# Side-chain changes in a minibinder against a Streptomyces RidA family protein

The target was a RidA family protein from Streptomyces.

Target sequence: MERDAVNPVSWSVGMGFNQGEIVSGHSRTLYISGQTAMSKDGRPEHDGDMAAQLALSVDNVEAVLAEADMSLANLVRLNVYTTDVDLLFQHYGVLSGRLGAAGVAPTTTMLGVNRLAVPGQMVELEGTAVA

Starting binder sequence: MSLAEKLLEFLEKQKFSDLVKKIDVEELEKFEKEFEKLGDEEGKKLAEAVKEFVEFIRAVVDIVKDGSEKAKSFLSFGNSVLDLLKLKIKRIIQ

Backbone model:
Amino acid sequence: MERDAVNPVSWSVGMGFNQGEIVSGHSRTLYISGQTAMSKDGRPEHDGDMAAQLALSVDNVEAVLAEADMSLANLVRLNVYTTDVDLLFQHYGVLSGRLGAAGVAPTTTMLGVNRLAVPGQMVELEGTAVA
Amino acid sequence: MSLAEKLLEFLEKQKFSDLVKKIDVEELEKFEKEFEKLGDEEGKKLAEAVKEFVEFIRAVVDIVKDGSEKAKSFLSFGNSVLDLLKLKIKRIIQ
């Protein structure tokens, strides 16, 4: 499997993501539904706590990856949705630290949205992984 | 102390807001040029990492200078990007 960065401009690489990425020679693609700070029994957690919600959302992405025999290193695409971009930026180190420790820089979109589907949830992570 | 270790020591003393000042960007550009002069694969990777970070600084400098709440949020985000640079350097030199 080969992963080739595509950067007609390079300003985003310093931010930890490529403008594009070619993936070739992989055999499996995993599409990951949006993950929020939900417990294993489906209860929303950490109301009002962006850092804890982000941490649990990453844990939930990892749980899906692990079920497919993958890890964060297999992520090629990440979408980040938040109800409060400024608050997310204050705590972004939670996400970037986890991705950095895994040595992965998925192509990324980050958007502010009016609300997420589950009341009290402030961040949602959607991803694509390959192996 | 290696050149990469000198860069890490320099970065550990900094906040992102410090690095957007003209003087600190110039210091990073000096590290980039010194890494390029090494001529080996590690030096090329280190030079590219510094260059990418400097390009990020240049792309956002006007945004962060206006002092608005949204610009201040970019300063917080910029600290996360600085931490990613430190981690990238550590991985390259392992």
């Amino acid at each position: 499997m080969e992963r080739d960065a595509v950067n007609p401009v390079s300003w985003s690489v310093g931010m930890g993501f490529n403008q594009g990425e070619i993936v070739s020679g992989h055999s499996r693609t995993l599409y990951i539904s949006g993950q929020t700070a939900m417990s294993k029994d489906g209860r929303p957690e950490h109301d009002g706590d962006m850092a804890a919600q982000l941490a649990l959302s990453v844990d939930n992405v990892e749980a899906v990856l692990a079920e497919a025999d993958m890890s964060l290193a297999n992520l090629v695409r990440l979408n980040v949705y938040t109800t409060d971009v400024d608050l997310l930026f204050q705590h972004y180190g939670v996400l970037s630290g986890r991705l950095g420790a895994a040595g992965v820089a998925p192509t990324t979109t980050m958007l502010g949205v009016n609300r997420l589907a589950v009341p009290g949830q402030m961040v949602e992570l959607e991803g694509t992984a390959v192996a | 102390m290696s050149l990469a270790e000198k860069l890490l020591e320099f970065l550990e003393k900094q906040k992102f807001s410090d690095l957007v000042k003209k003087i600190d960007v110039e210091e990073l550009e000096k590290f980039e040029k010194e890494f390029e002069k090494l001529g080996d694969e590690e030096g090329k990777k280190l030079a590219e990492a510094v260059k990418e970070f400097v390009e990020f600084i240049r792309a956002v400098v006007d945004i962060v200078k206006d002092g608005s709440e949204k610009a201040k949020s970019f300063l917080s985000f910029g600290n996360s990007v600085l931490d990613l640079l430190k981690l990238k350097i550590k991985r390259i030199i392992q």

All structures and binding outcomes reported here were computed, and none was measured.

Round 1. F56M changed a phenylalanine in helix 4 of the starting binder, which had no reliable placement on the target. Under this change, predicted binding was better. M56 lay against target G14 and M15, suggesting that a flexible chain fitted there more easily than a rigid ring. The variant became the incumbent, the best design so far.

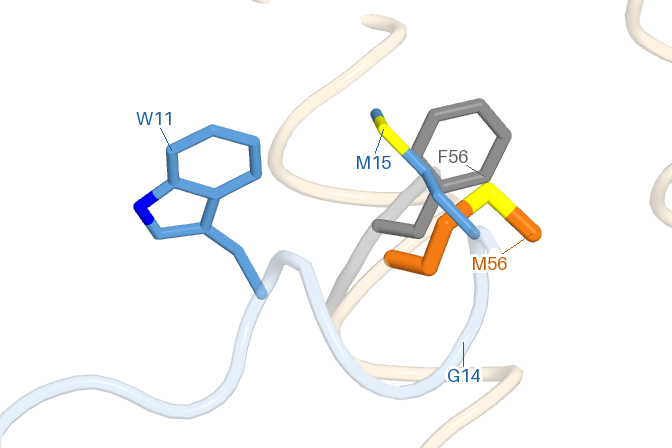
F56M beside target W11, G14 and M15, with the old side chain gray, the new one orange and target residues blue. These views use one predicted model apiece and draw its polar contacts as dashes; only those that persist from model to model count as bonds in the text.

Round 2. K88I replaced a lysine in binder helix 5 that had no consistent target contact. With isoleucine in place, the binder was predicted to bind far worse. It lost its defined placement, perhaps because this site needed a charged or polar side chain, and K88 stayed.

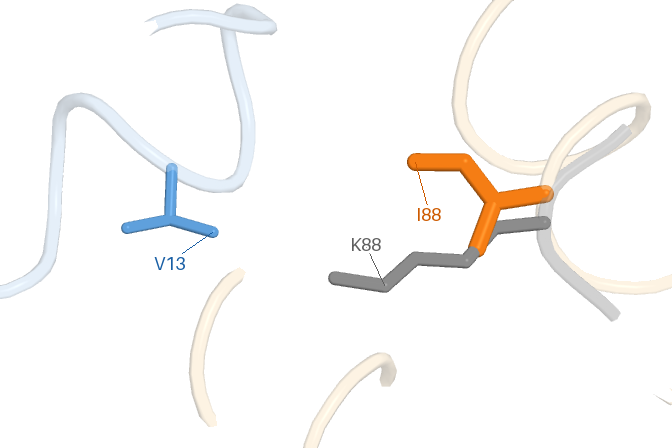
K88I near target V13.

Round 3. K88L substituted leucine for the same lysine, which lacked a steady partner. After this change, the binder was expected to bind far more loosely. No dependable complex emerged, pointing to the loss of lysine's polar character more than to isoleucine's particular shape. The incumbent stood.

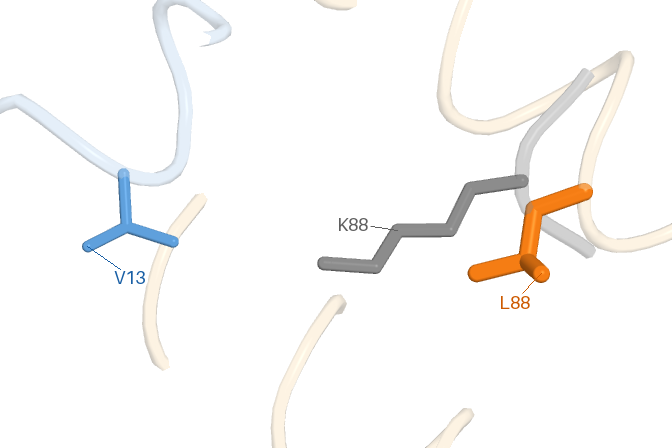
K88L overlaid on the earlier design's pose, near target V13.

Round 4. L87V shortened a helix 5 residue that rested on target G100. The predicted verdict was a roughly equivalent binder. Valine still met G100, so either aliphatic side chain apparently could cover the backbone that glycine leaves exposed. L87 was retained.

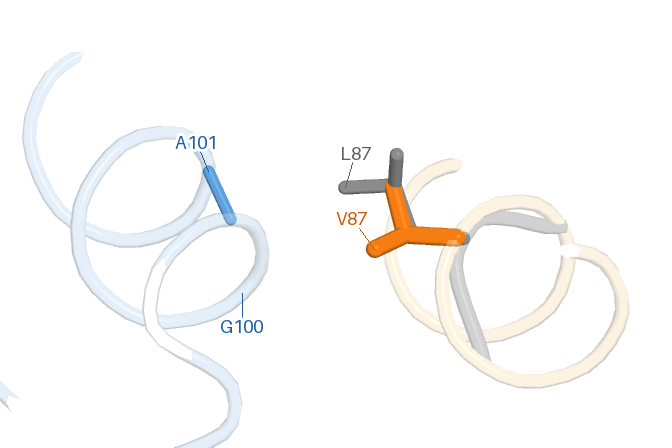
L87V beside target G100 and A101.

Round 5. F74W enlarged a helix 5 ring that contacted target M15 and F89. Under F74W, modelled binding was far better. Tryptophan kept both partners, while binder E55 gained packing against target W11 and binder S73 against target F89. The broader ring probably filled this hydrophobic patch more fully and settled its neighbors. The change was carried forward.

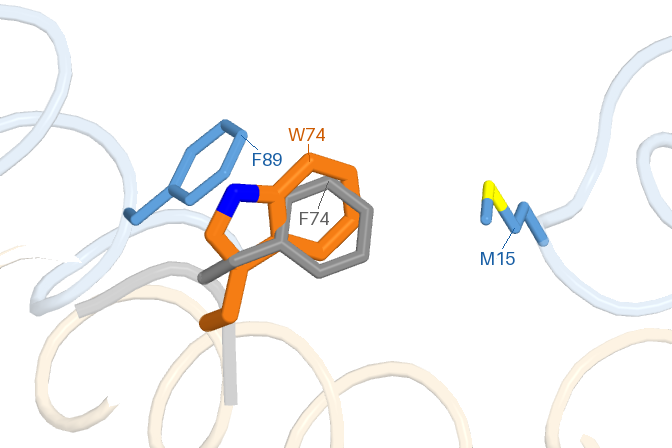
F74W with target M15 and F89.

Round 6. A59G removed a helix 4 methyl group that touched target W11, and R91F replaced a helix 5 arginine that lay against target A101 and hydrogen-bonded to its backbone. With both in place, predicted binding was far worse. The variant could not be placed reliably and was dropped. Glycine may have loosened the helix, and a phenyl ring cannot supply arginine's hydrogen bond, but the effects were not separated.

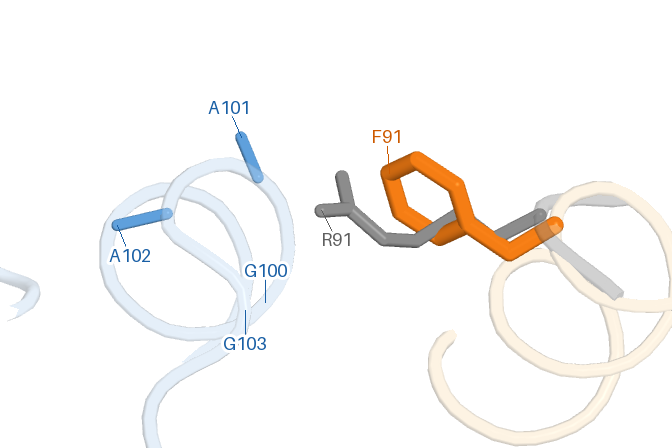
R91F beside target G100, A101, A102 and G103.

Round 7. E55W replaced a helix 4 glutamate that hydrogen-bonded to target S10 and leaned on target W11. Afterward, the binder was expected to bind much more weakly. Tryptophan touched both residues without the hydrogen bond, and its bulk may have been ill suited to this partly polar site. E55 stayed.

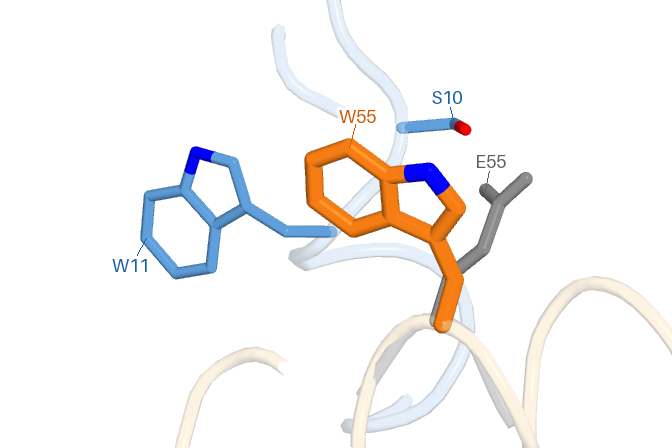
E55W with target S10 and W11.

Round 8. W74F and S80A came together in helix 5. W74 had contacted target M15 and F89, while S80 had touched target Y92 and hydrogen-bonded to the backbone of target G93. The computed verdict was an impaired binder. Both new residues kept the packing, but the hydrogen bond disappeared, as did packing of binder E55 on target W11 and binder S73 on target F89. Either change could have contributed, and neither was kept.

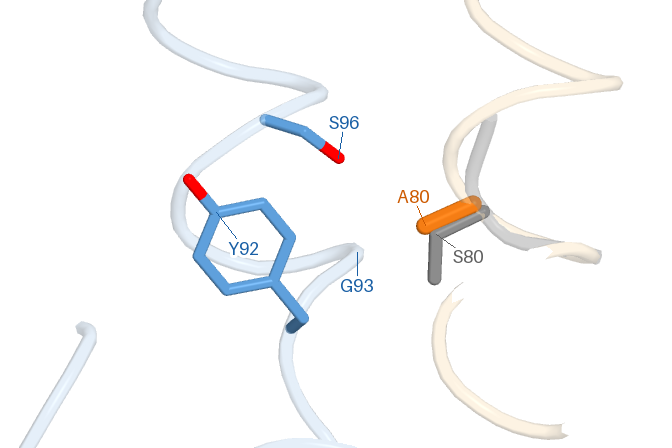
S80A beside target Y92, G93 and S96.

Round 9. W74R put arginine in place of the tryptophan lying against target M15 and F89. Under this change, predicted binding was far worse. No clear binding arrangement remained, plausibly because a charged group was costly to bury against methionine and phenylalanine. The incumbent kept W74.

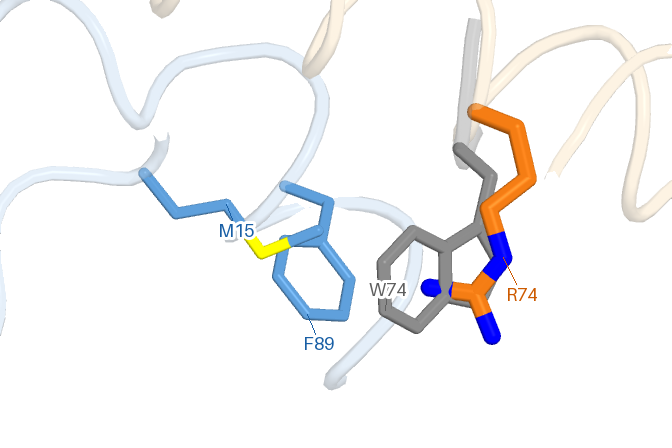
W74R with target M15 and F89.

Round 10. S73K and L84Y both altered helix 5. S73 had hydrogen-bonded to target D86 and touched both it and F89, while L84 had rested on target S96. With this pair, the binder was predicted to bind far worse. Its position became uncertain, and the pair was discarded. Either larger side chain might have crowded the interface.

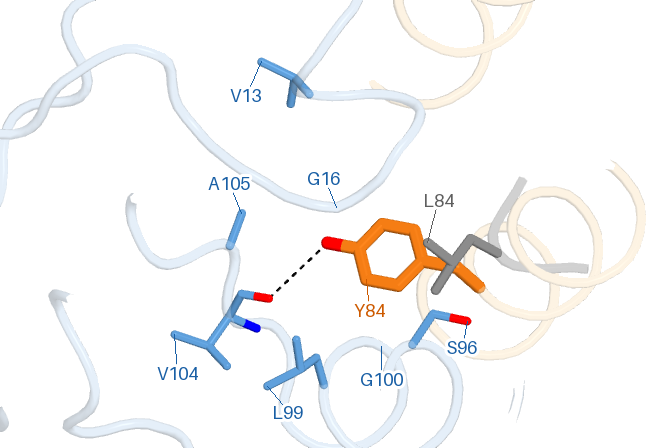
L84Y among target V13, G16, S96, L99, G100, V104 and A105.

Round 11. S73Y replaced the serine next to target D86 and F89, and K88Y replaced a lysine that now grazed target V13. After these changes, far looser binding was expected. The variant had no trustworthy placement and was set aside. Losing K88 had already been costly alone, so the result said little about tyrosine at binder position 73.

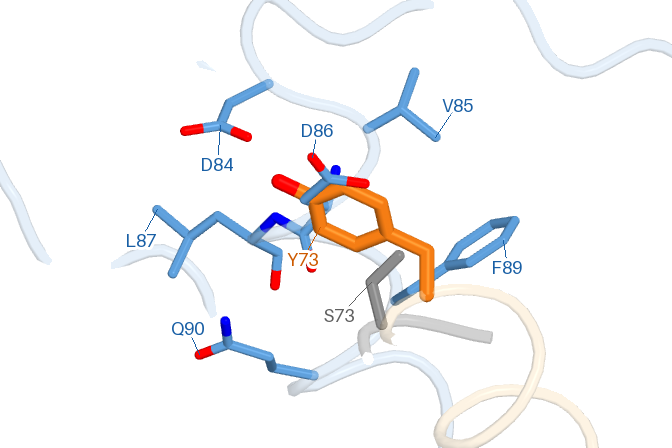
S73Y overlaid on the earlier design's pose, near target D86, F89 and Q90.

Round 12. E52D shortened a helix 4 glutamate that touched target V13, and V81G removed a helix 5 side chain that touched target M15. The prediction was an improved binder. D52 kept the V13 contact and hydrogen-bonded to target S10, while G81 only brushed target G14. Binder F77 reached target M110 and binder K88 bonded to the backbone of target V13, although binder S80 lost its bond to target G93. Smaller side chains may have allowed closer seating, but neither change could be credited alone. Both entered the incumbent.

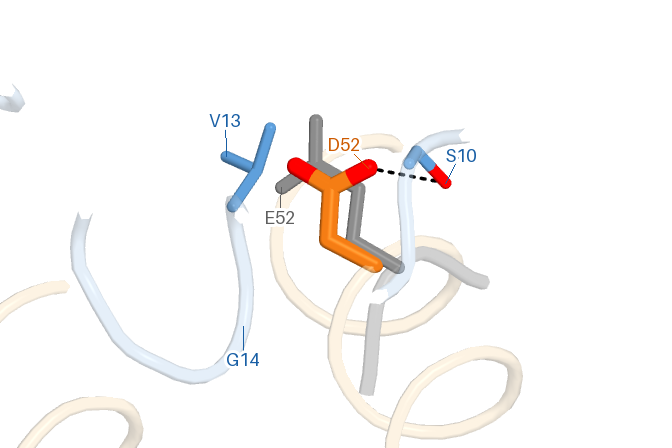
E52D beside target S10, V13 and G14.

Round 13. W74F, now alone, reduced a ring that spanned target W11, M15 and F89. Under W74F, modelled binding was worse. Phenylalanine held M15 and F89 but missed W11. Binder E55 and S73 lost their packing on target W11 and F89, respectively, and binder K88 lost its backbone bond. The larger ring thus seemed to support contacts well beyond its own, and it was retained.

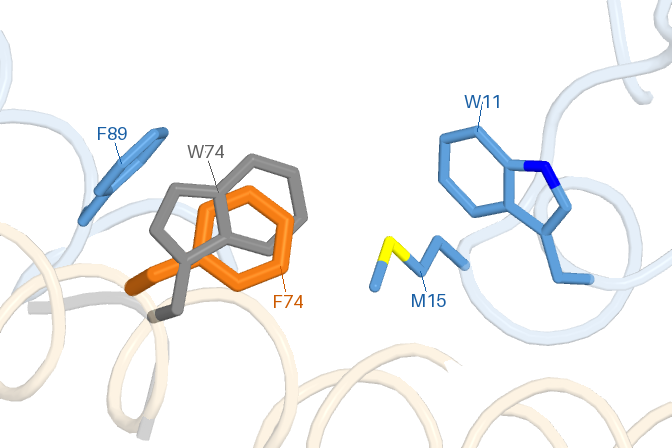
W74F with target W11, M15 and F89.

Round 14. D52R replaced the aspartate that bonded to target S10 and touched V13, while W74S removed the ring contacting target W11, M15 and F89. With both in place, predicted binding was far poorer. No definite complex formed, and the incumbent stood. Loss of the ring was a plausible cause, given the other changes at position 74, though arginine may have contributed.

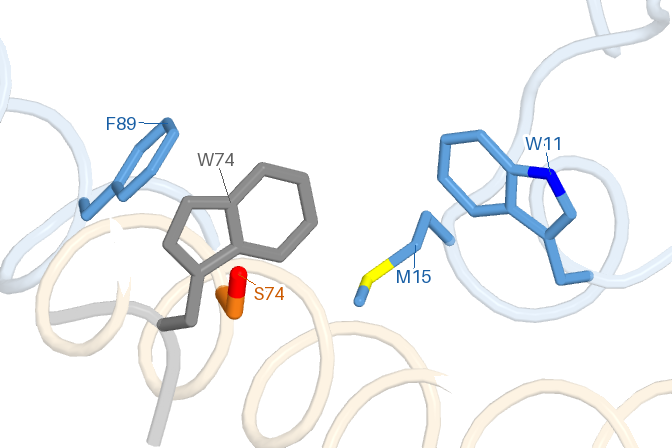
W74S overlaid on the earlier design's pose, with target W11, M15 and F89.

Round 15. E55S shortened the glutamate resting against target W11. Afterward, the binder was expected to bind about as before. Serine still touched W11 and hydrogen-bonded to its backbone, suggesting that a small polar residue sufficed and the negative charge was dispensable. The change was not adopted.

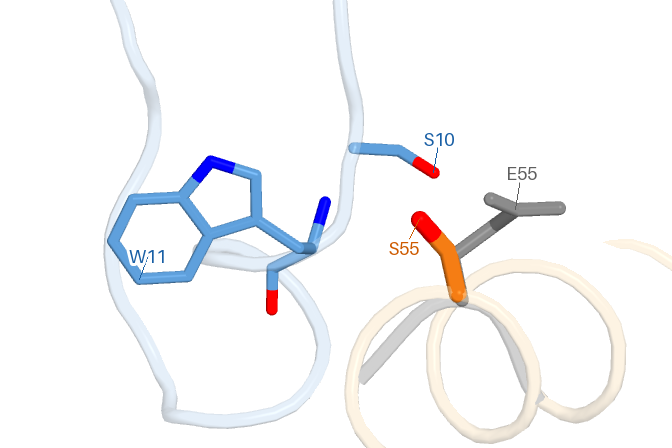
E55S beside target S10 and W11.

Round 16. M56P replaced the methionine against target W11, G14 and M15, and L87A trimmed the leucine over target G100 and A101. The computed verdict was a severely impaired binder. It had no reliable placement and was dropped. Proline probably disturbed helix 4, and alanine offered less packing surface, but their shares were unknown.

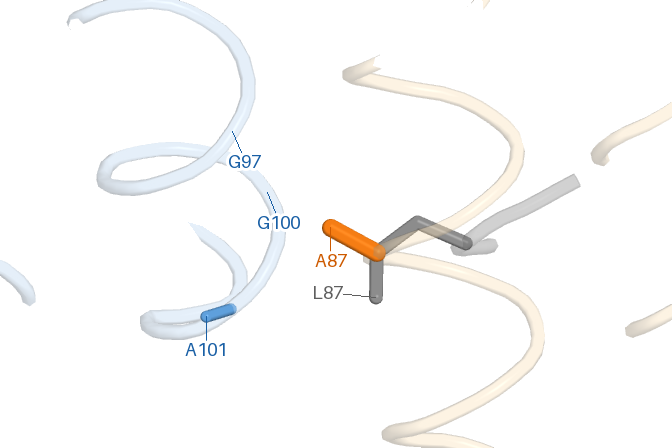
L87A near target G97, G100 and A101.

Round 17. K88R exchanged the lysine that hydrogen-bonded to the backbone of target V13. Under this change, predicted binding was essentially unaffected. Arginine only skimmed V13, so the shared positive charge or polarity appeared to matter more than that particular bond. K88 remained.

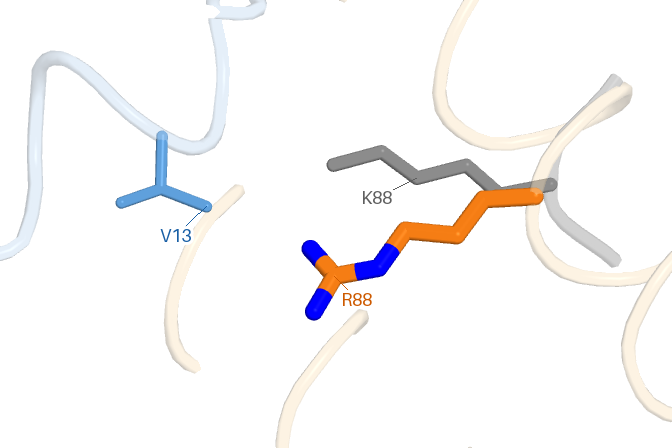
K88R near target V13.

Round 18. L84Q replaced a leucine that lightly touched target V13 through G16, S96 and G100. With glutamine in place, the binder was predicted to bind worse. Q84 lay against S96 and bonded to its backbone, and binder R91 switched its backbone bond from target A101 to G100. Binder L87 lost its G100 contact and binder K88 its bond to V13. The polar amide may have gained its bond at its neighbors' expense, and L84 stayed.

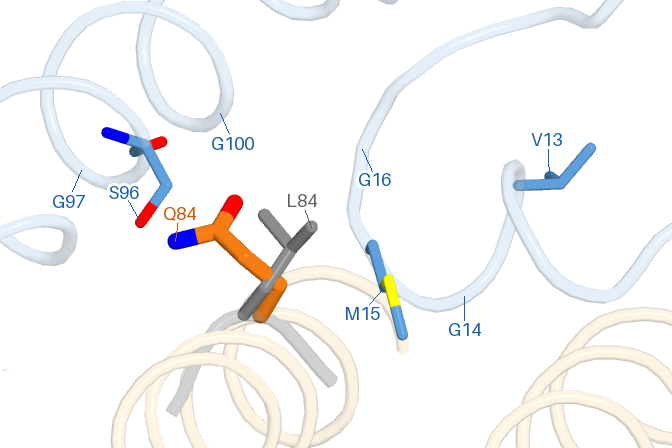
L84Q among target V13, G14, M15, G16, S96, G97 and G100.

Round 19. M56L replaced the methionine contacting target W11, G14 and M15, and L84F replaced the leucine loosely bordered by target V13 through G16, S96 and G100. After both, binding was expected to be much as before. L56 kept only M15, while F84 settled against G16 and G100. Binder S80 regained its bond to target G93, but binder W74 lost target M15 and binder K88 its bond to V13. Gains and losses may have cancelled, and the incumbent stood.

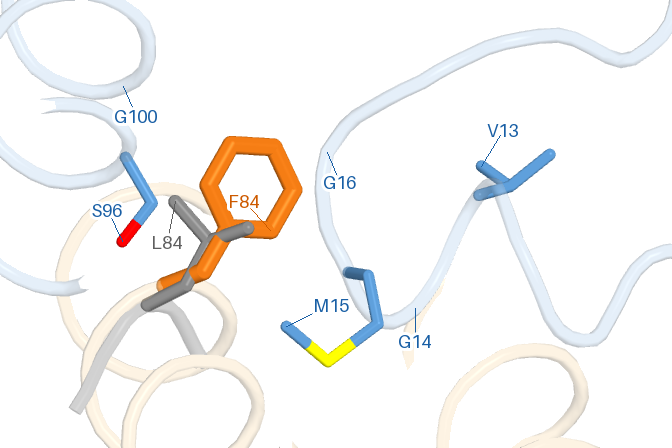
L84F among target V13, G14, M15, G16, S96 and G100.

The best design overall came from round 12 and carried E52D, F56M, F74W and V81G. It was predicted to bind far better than the start, with a confidently modelled interface.

Final binder sequence: MSLAEKLLEFLEKQKFSDLVKKIDVEELEKFEKEFEKLGDEEGKKLAEAVKDFVEMIRAVVDIVKDGSEKAKSWLSFGNSGLDLLKLKIKRIIQ

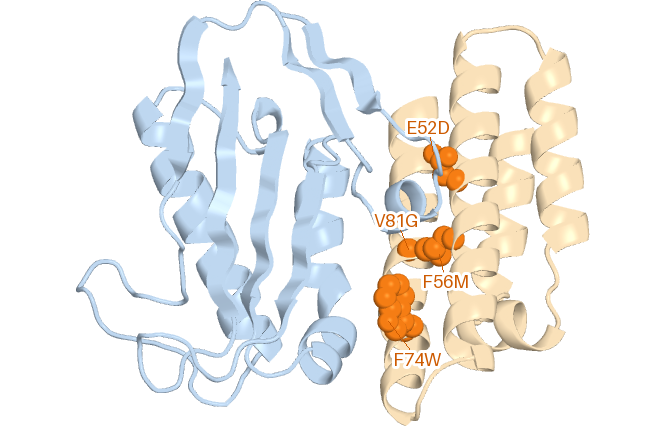
The final complex, with the target pale blue, the binder pale orange and side chains differing from the start as orange spheres.

The predictions favored hydrophobic coverage of target W11, M15 and F89, above all by tryptophan at binder position 74, supported by methionine at 56. Leucine at 56 was tolerated alongside phenylalanine at 84. Binder A59 and F77 extended this surface, the latter reaching target M15, F89, Y92 and M110, while binder serines 73, 76 and 80 met target D86, Q90 and Y92, respectively. None of these supporting residues was tested alone.

Around that core, the predictions favored a binder with aspartate at 52 paired with glycine at 81, glutamate or serine at 55, a nonpolar residue at 84, leucine or valine at 87, and lysine or arginine at 88. Binder R91 supplied a hydrogen bond to the backbone of target A101. They disfavored a smaller or charged residue at 74, tryptophan at 55, glutamine at 84 and hydrophobic residues at 88. Proline at 56, glycine at 59 and large residues at 73 also looked risky, although each was seen only in a paired change.